# Designing a minibinder against a Lactococcus YdhG-like protein

The target was a YdhG-like domain-containing protein from Lactococcus.

Target sequence: MEFEDYFKNDELMNTVRETVKLVFPEAQERISYGMPAWFKDKNVLIYASPQKKHLGIYPKPNFIENNSASLKEQYECSKVTIKVPYDVETNELKRLVSEIVKWNLGH

Starting minibinder sequence: NNAYYRLKSIFEKLKSEIESSNDPEEIDELFEKMEKEIERFRKKYPDDDEIQELAYELTVASDKLKDKYN

Modelled complex:
């Protein structure tokens, strides 16, 4: 599956992509481990992939660890995964993705 | 970096075994093994930035793979 295929007819995936590009226009877009990924040089900023029941957002673990209380009020999280419901508001998804990218750029 | 390629090889072997299995209990055991191997390398090579980044990436890949079986 090509990188561009993930964004055909998927509003939430397009929201992720547009938000990353807004925050960091130089982000390199790749398929990594079978899903879309955005990089600064060799360092991943974020992975995102649609799953059966949720949008998978995969920030670096230290983002989740450092933001655990507020994230877990809104989202089911693991060590590396934020599970975003498909009915998420567009502005909330933009906020979340922007925070992840900004945080990873600063750390 | 021999350890880097060893971890990649272990992950790909376990991923292949998971994808070939039709037994839910075997799949669960293989995921546990995969997670243990990633953690073992992460702990064994704490100052190796390449291994630390790989361990993170493989953990993400493992979590994504698990969603196919839930």

All structures and binding effects described here were predicted by computation, and none was measured.

## 1. D63→M

With D63→M in the binder's third helix, predicted binding came out weaker than for the starting sequence, which remained the working design. The change replaced a carboxylate with a flexible, nonpolar side chain. Neither version could be placed reliably on the target, so no contact explained the loss.

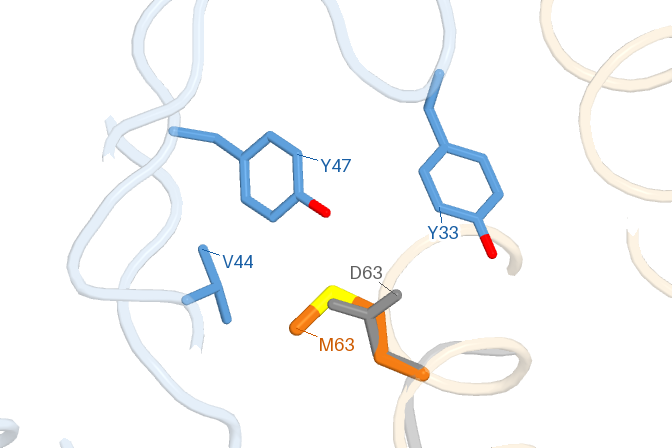
D63→M with the old binder laid onto the new pose, showing the old side chain in gray, the new one in orange, and target Y33, V44 and Y47 in blue. Throughout, dashed lines are the polar contacts of just the one model drawn; the text goes by what most predictions agree on, which may be fewer bonds.

## 2. D63→E

In predicted binding, the D63→E design was essentially unchanged. It did adopt a defined pose, in which the longer acid hydrogen-bonded to target S78 and T81 and rested against V80. These contacts brought no clear advantage, and the working design kept D63.

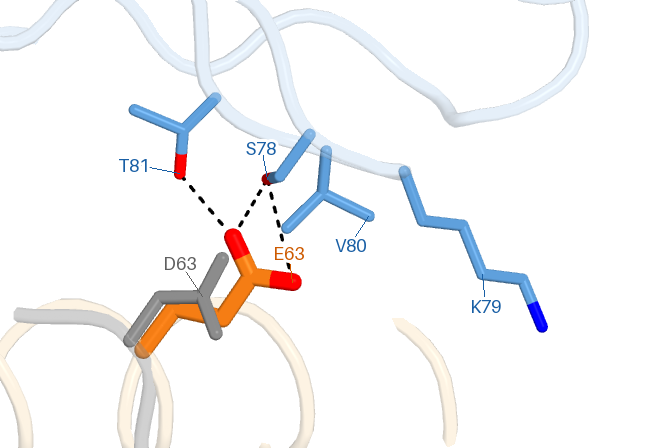
D63→E with target S78, K79, V80 and T81.

## 3. M34→I

The change M34→I, in the binder's second helix, left computed affinity about level with the working design. One hydrophobic side chain replaced another, and the binding pose was uncertain both before and after. The change was not kept.

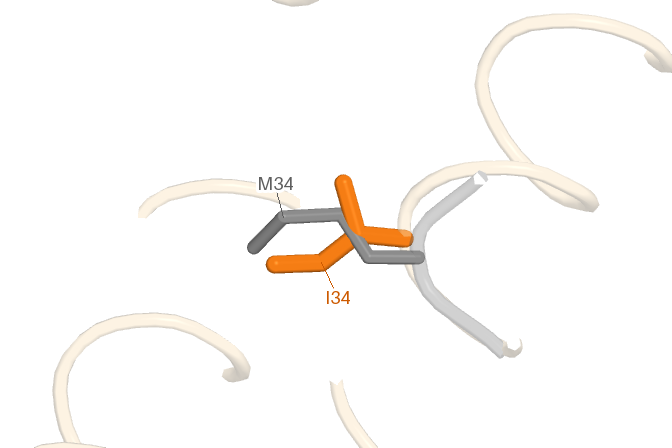
M34→I, with no target residue close enough to be drawn.

## 4. E53→I

E53→I yielded a binder expected to grip the target less firmly than the working design. This third-helix position lost its charge and gained a branched hydrocarbon. The acid may have been useful, but neither design had a dependable pose to show how. E53 stayed.

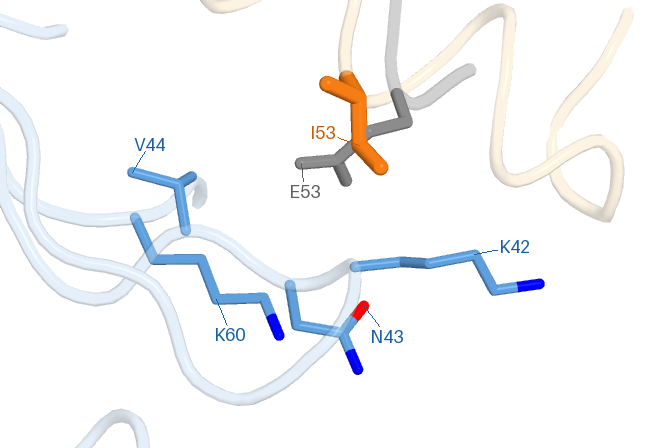
E53→I with target K42, N43, V44 and K60.

## 5. D67→V

The D67→V design showed reduced predicted binding and was set aside. Valine removed a negative charge near the end of the third helix. With the placement of both designs unresolved, the loss could not be traced to any target residue.

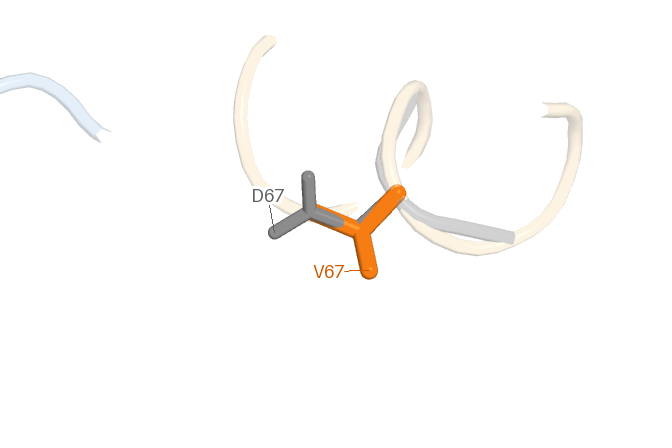
D67→V with the old binder laid onto the new pose and no target residue near enough to be drawn.

## 6. A61→S

The A61→S variant was built from the working design and was predicted to be neither clearly stronger nor weaker. It took up a defined pose, but the added hydroxyl on the third helix found no lasting partner on the target. Alanine was retained.

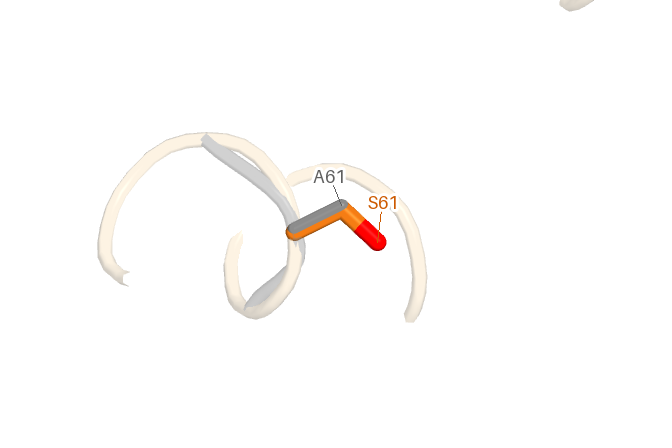
A61→S with the old binder laid onto the new pose and no target residue within drawing range.

## 7. D63→P

With D63→P, modelled binding came out weaker than for the working design, and the change was dropped. Neither pose was trustworthy. Proline lacks the backbone NH that a helix uses for hydrogen bonding, so it may have distorted the third helix. Like methionine, it also removed the charge that glutamate had preserved.

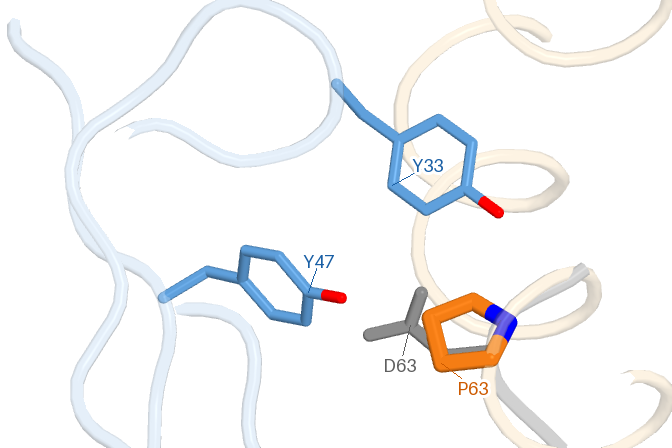
D63→P with the old binder laid onto the new pose, alongside target Y33 and Y47.

## 8. E57→D

In predicted binding, the E57→D design was improved. Shortening this third-helix acid by one methylene turned an uncertain placement into a defined one, with binder D57 lying against target Y33 and hydrogen-bonding to target Y47. The shorter side chain plausibly held its carboxylate at a better distance from these tyrosines. This became the working design.

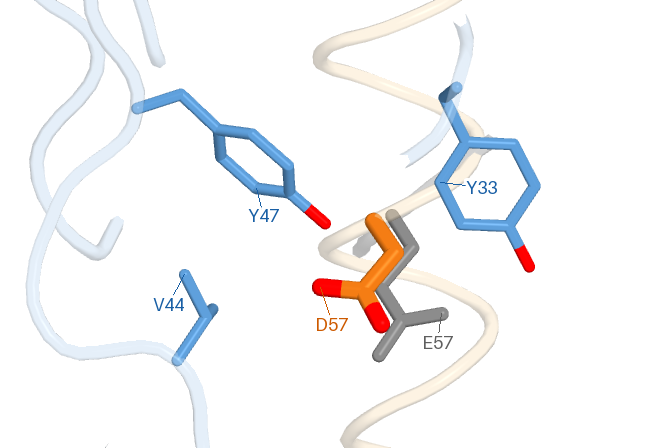
E57→D with target Y33, V44 and Y47.

## 9. D67→S

The change D67→S decreased computed affinity relative to the new working design. Binder D67 had hydrogen-bonded to target H54, and with serine the pose became uncertain again. Since both valine and the polar serine fell short, the position seemed to need more than polarity, perhaps a negative charge. D67 stayed.

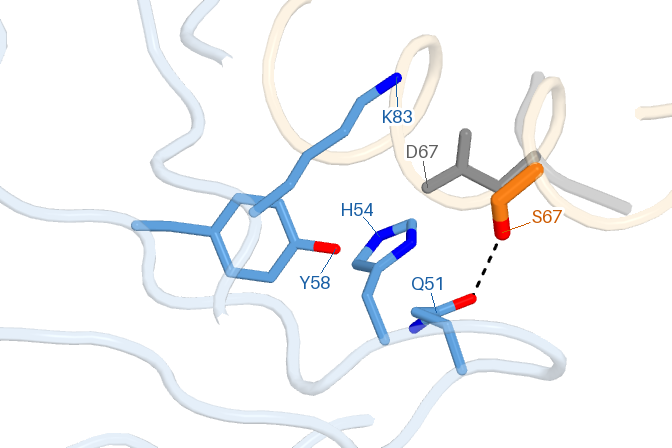
D67→S with target Q51, H54, Y58 and K83.

## 10. Y56→F

Y56→F yielded a binder predicted to hold the target less firmly, and it was not kept. Binder Y56, on the third helix, had nestled among target V44, Y47, P59, K60, P61 and V80, hydrogen-bonding to the backbone of Y58 and P59. Phenylalanine kept the ring but lacked the hydroxyl, and no reliable pose remained. The hydroxyl probably anchored the ring in this largely nonpolar site.

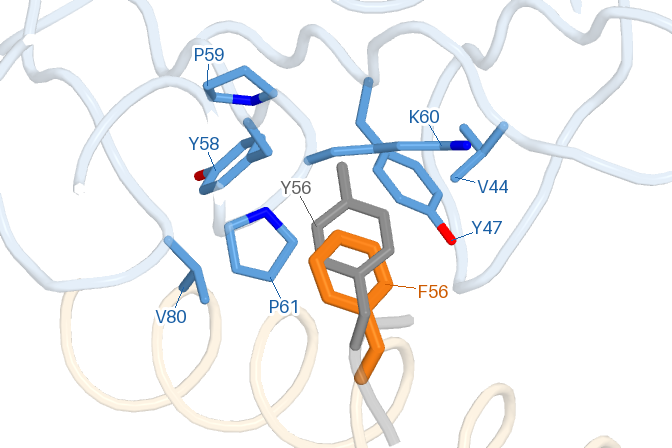
Y56→F with target V44, Y47, Y58, P59, K60, P61 and V80.

## 11. D57→R

The D57→R design showed greatly improved predicted binding and became the working design. Aspartate had reached only target Y33 and Y47. Arginine gave up the hydrogen bond to Y47, but lay against target Y33, F39, V44 and Y47 and hydrogen-bonded to the backbone of K42. Its long chain and flat, positive tip likely suited this aromatic patch.

The interface also shifted elsewhere. Binder F11 met target Y33, while binder E53 gained contact with target N43 and a hydrogen bond to the V44 backbone. Binder Y56 lost its bond to the backbone of target P59, a cost apparently outweighed by the gains.

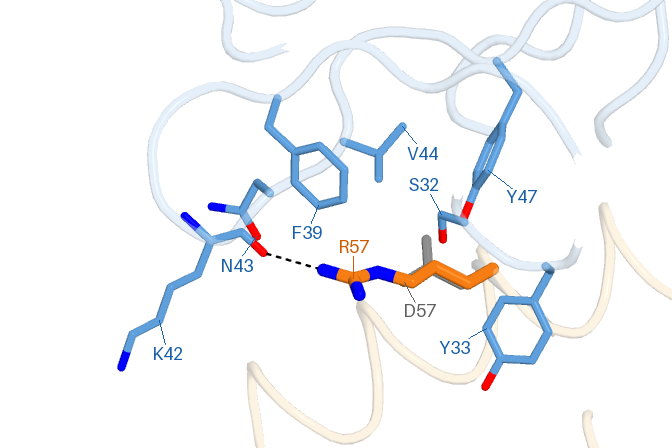
D57→R with target S32, Y33, F39, K42, N43, V44 and Y47.

## 12. Y56→H

Built from the working design, the Y56→H variant was predicted to be a far weaker binder. Tyrosine had filled its site and still bonded to the backbone of target Y58, whereas histidine left the pose unresolved. The smaller, more polar ring probably could not match either the packing or the reach. Together with the phenylalanine result, this suggested that both ring and hydroxyl mattered. Y56 stayed.

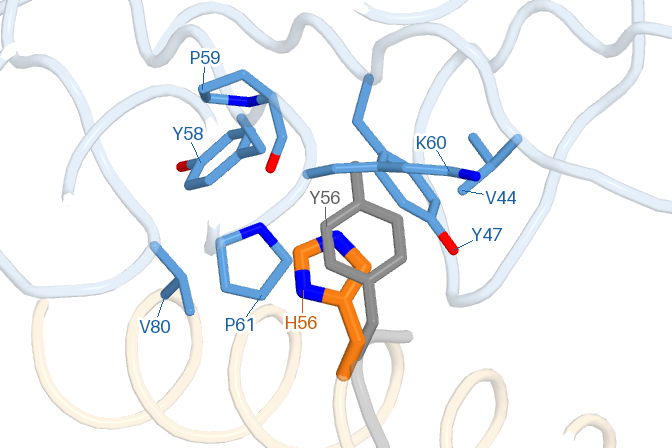
Y56→H with target V44, Y47, Y58, P59, K60, P61 and V80.

## 13. K64→S

With K64→S in the third helix, predicted binding came out stronger than for the working design. Lysine had leaned on target M35. Serine preserved that contact and added a hydrogen bond to target Q51, which binder D67 now touched as well. A small polar residue may have let this end of the helix settle more closely. The change was carried forward alongside R57.

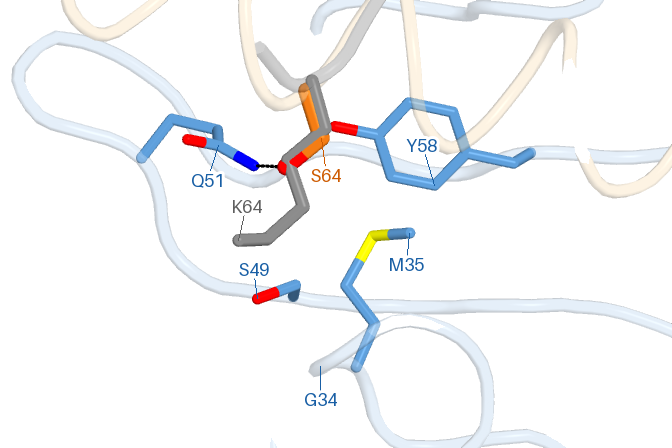
K64→S with target G34, M35, S49, Q51 and Y58.

## 14. E53→L

In predicted binding, the E53→L design was severely impaired and was discarded. Glutamate had touched target N43, hydrogen-bonded to the V44 backbone and formed a salt bridge with K60. The leucine side chain could supply neither polar interaction, and the binder lost its defined placement. Like the earlier isoleucine result, this pointed to a need for the carboxylate.

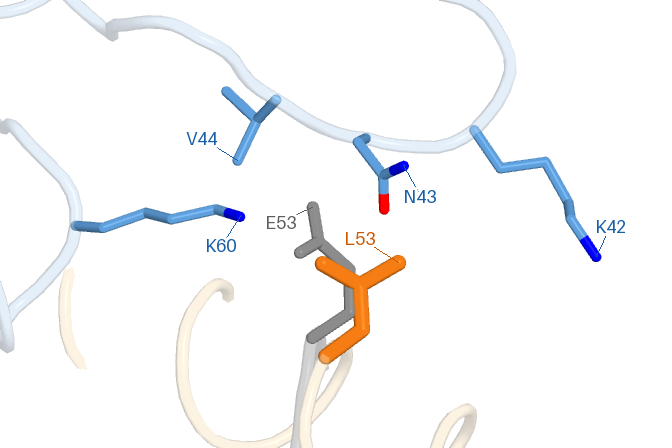
E53→L with target K42, N43, V44 and K60.

## 15. R57→M

The change R57→M sharply decreased computed affinity relative to the working design. Methionine still lay against target Y33, V44 and Y47, but lost the contact with F39 and the hydrogen bond to the K42 backbone. Nonpolar packing alone therefore seemed insufficient. Both favorable replacements here, aspartate and then arginine, had combined packing with a hydrogen bond. R57 stayed.

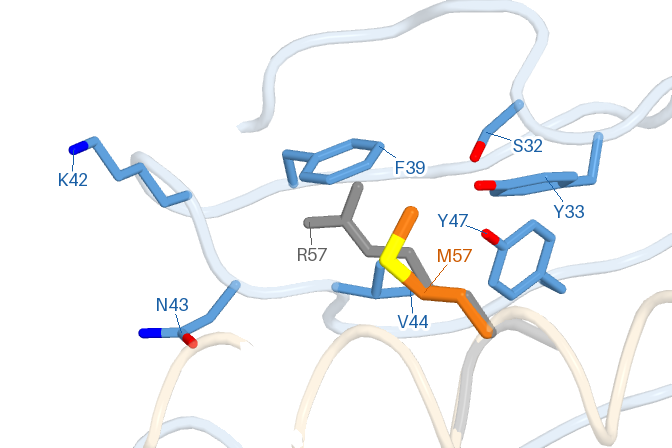
R57→M with target S32, Y33, F39, K42, N43, V44 and Y47.

## 16. D67→E

D67→E yielded a binder expected to grip the target about as firmly as the working design. Glutamate maintained contact with target Q51 but lost the hydrogen bond to H54. That bond thus appeared dispensable when an acid remained, suggesting that the earlier losses with valine and serine had more to do with charge. The working design kept D67.

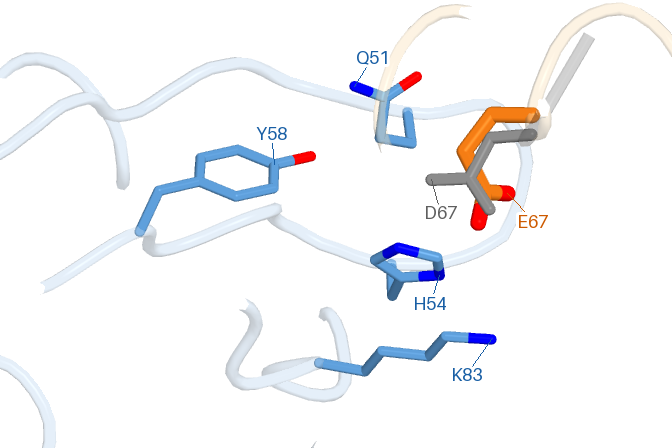
D67→E with target Q51, H54, Y58 and K83.

## 17. V60→T

The V60→T design showed greatly reduced predicted binding and was not adopted. Binder V60, midway along the third helix, had sat among target M35, Y47, Y58 and V80. Threonine retained all but V80, which also lost contact with binder Y56 and met binder D63 instead. Threonine resembles valine in shape but swaps a methyl for a hydroxyl, so the likely cost was burying a polar group in hydrophobic surroundings without a hydrogen bond to the target.

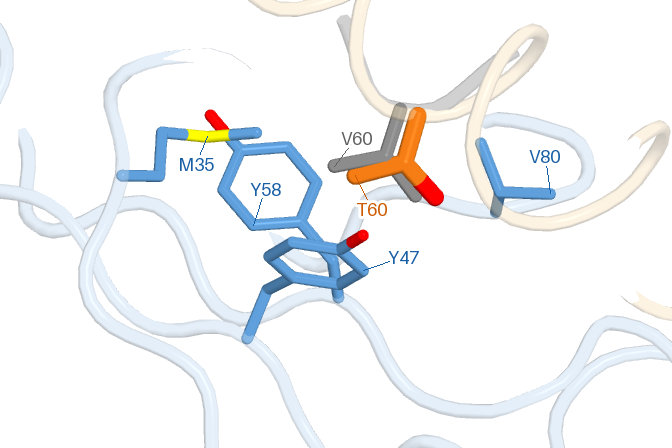
V60→T with target M35, Y47, Y58 and V80.

## The final design and what the target favored

The best design carried E57→R, reached by way of aspartate, and K64→S. It was predicted to bind far better than the starting design, and its interface was modelled with confidence.

Final sequence: NNAYYRLKSIFEKLKSEIESSNDPEEIDELFEKMEKEIERFRKKYPDDDEIQELAYRLTVASDSLKDKYN

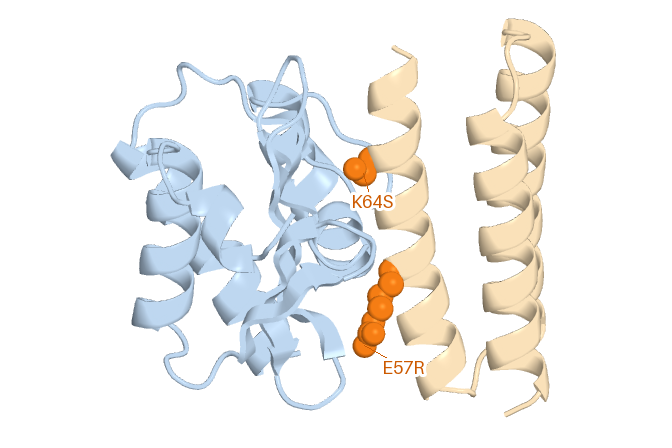
The whole final complex, with the target pale blue, the binder pale orange and the side chains that differ from the start as orange spheres.

The predictions favored an interface carried by the binder's third helix, with the largest losses at positions 53, 56, 57 and 60. They called for glutamate at 53 to pair with target K60 and the V44 backbone, and tyrosine at 56 to combine ring packing with a bond to the target Y58 backbone. Arginine fared best at 57, spanning the target's aromatic patch to reach the K42 backbone, while nonpolar valine suited 60.

Around this core, the predictions preferred serine to lysine at binder position 64, beside target M35 and Q51. They favored acids at 63, facing target S78 and T81, and at 67, facing target Q51 and H54, with aspartate and glutamate performing about equally. Binder F11, L58 and A61 also touched target Y33, and binder T59 touched V80, although their importance in the final pose went untested.

The changes to avoid, by these predictions, were hydrophobic replacements at binder positions 53 and 57, phenylalanine or histidine at 56, a hydroxyl at 60, and loss of the acid at 63 or 67.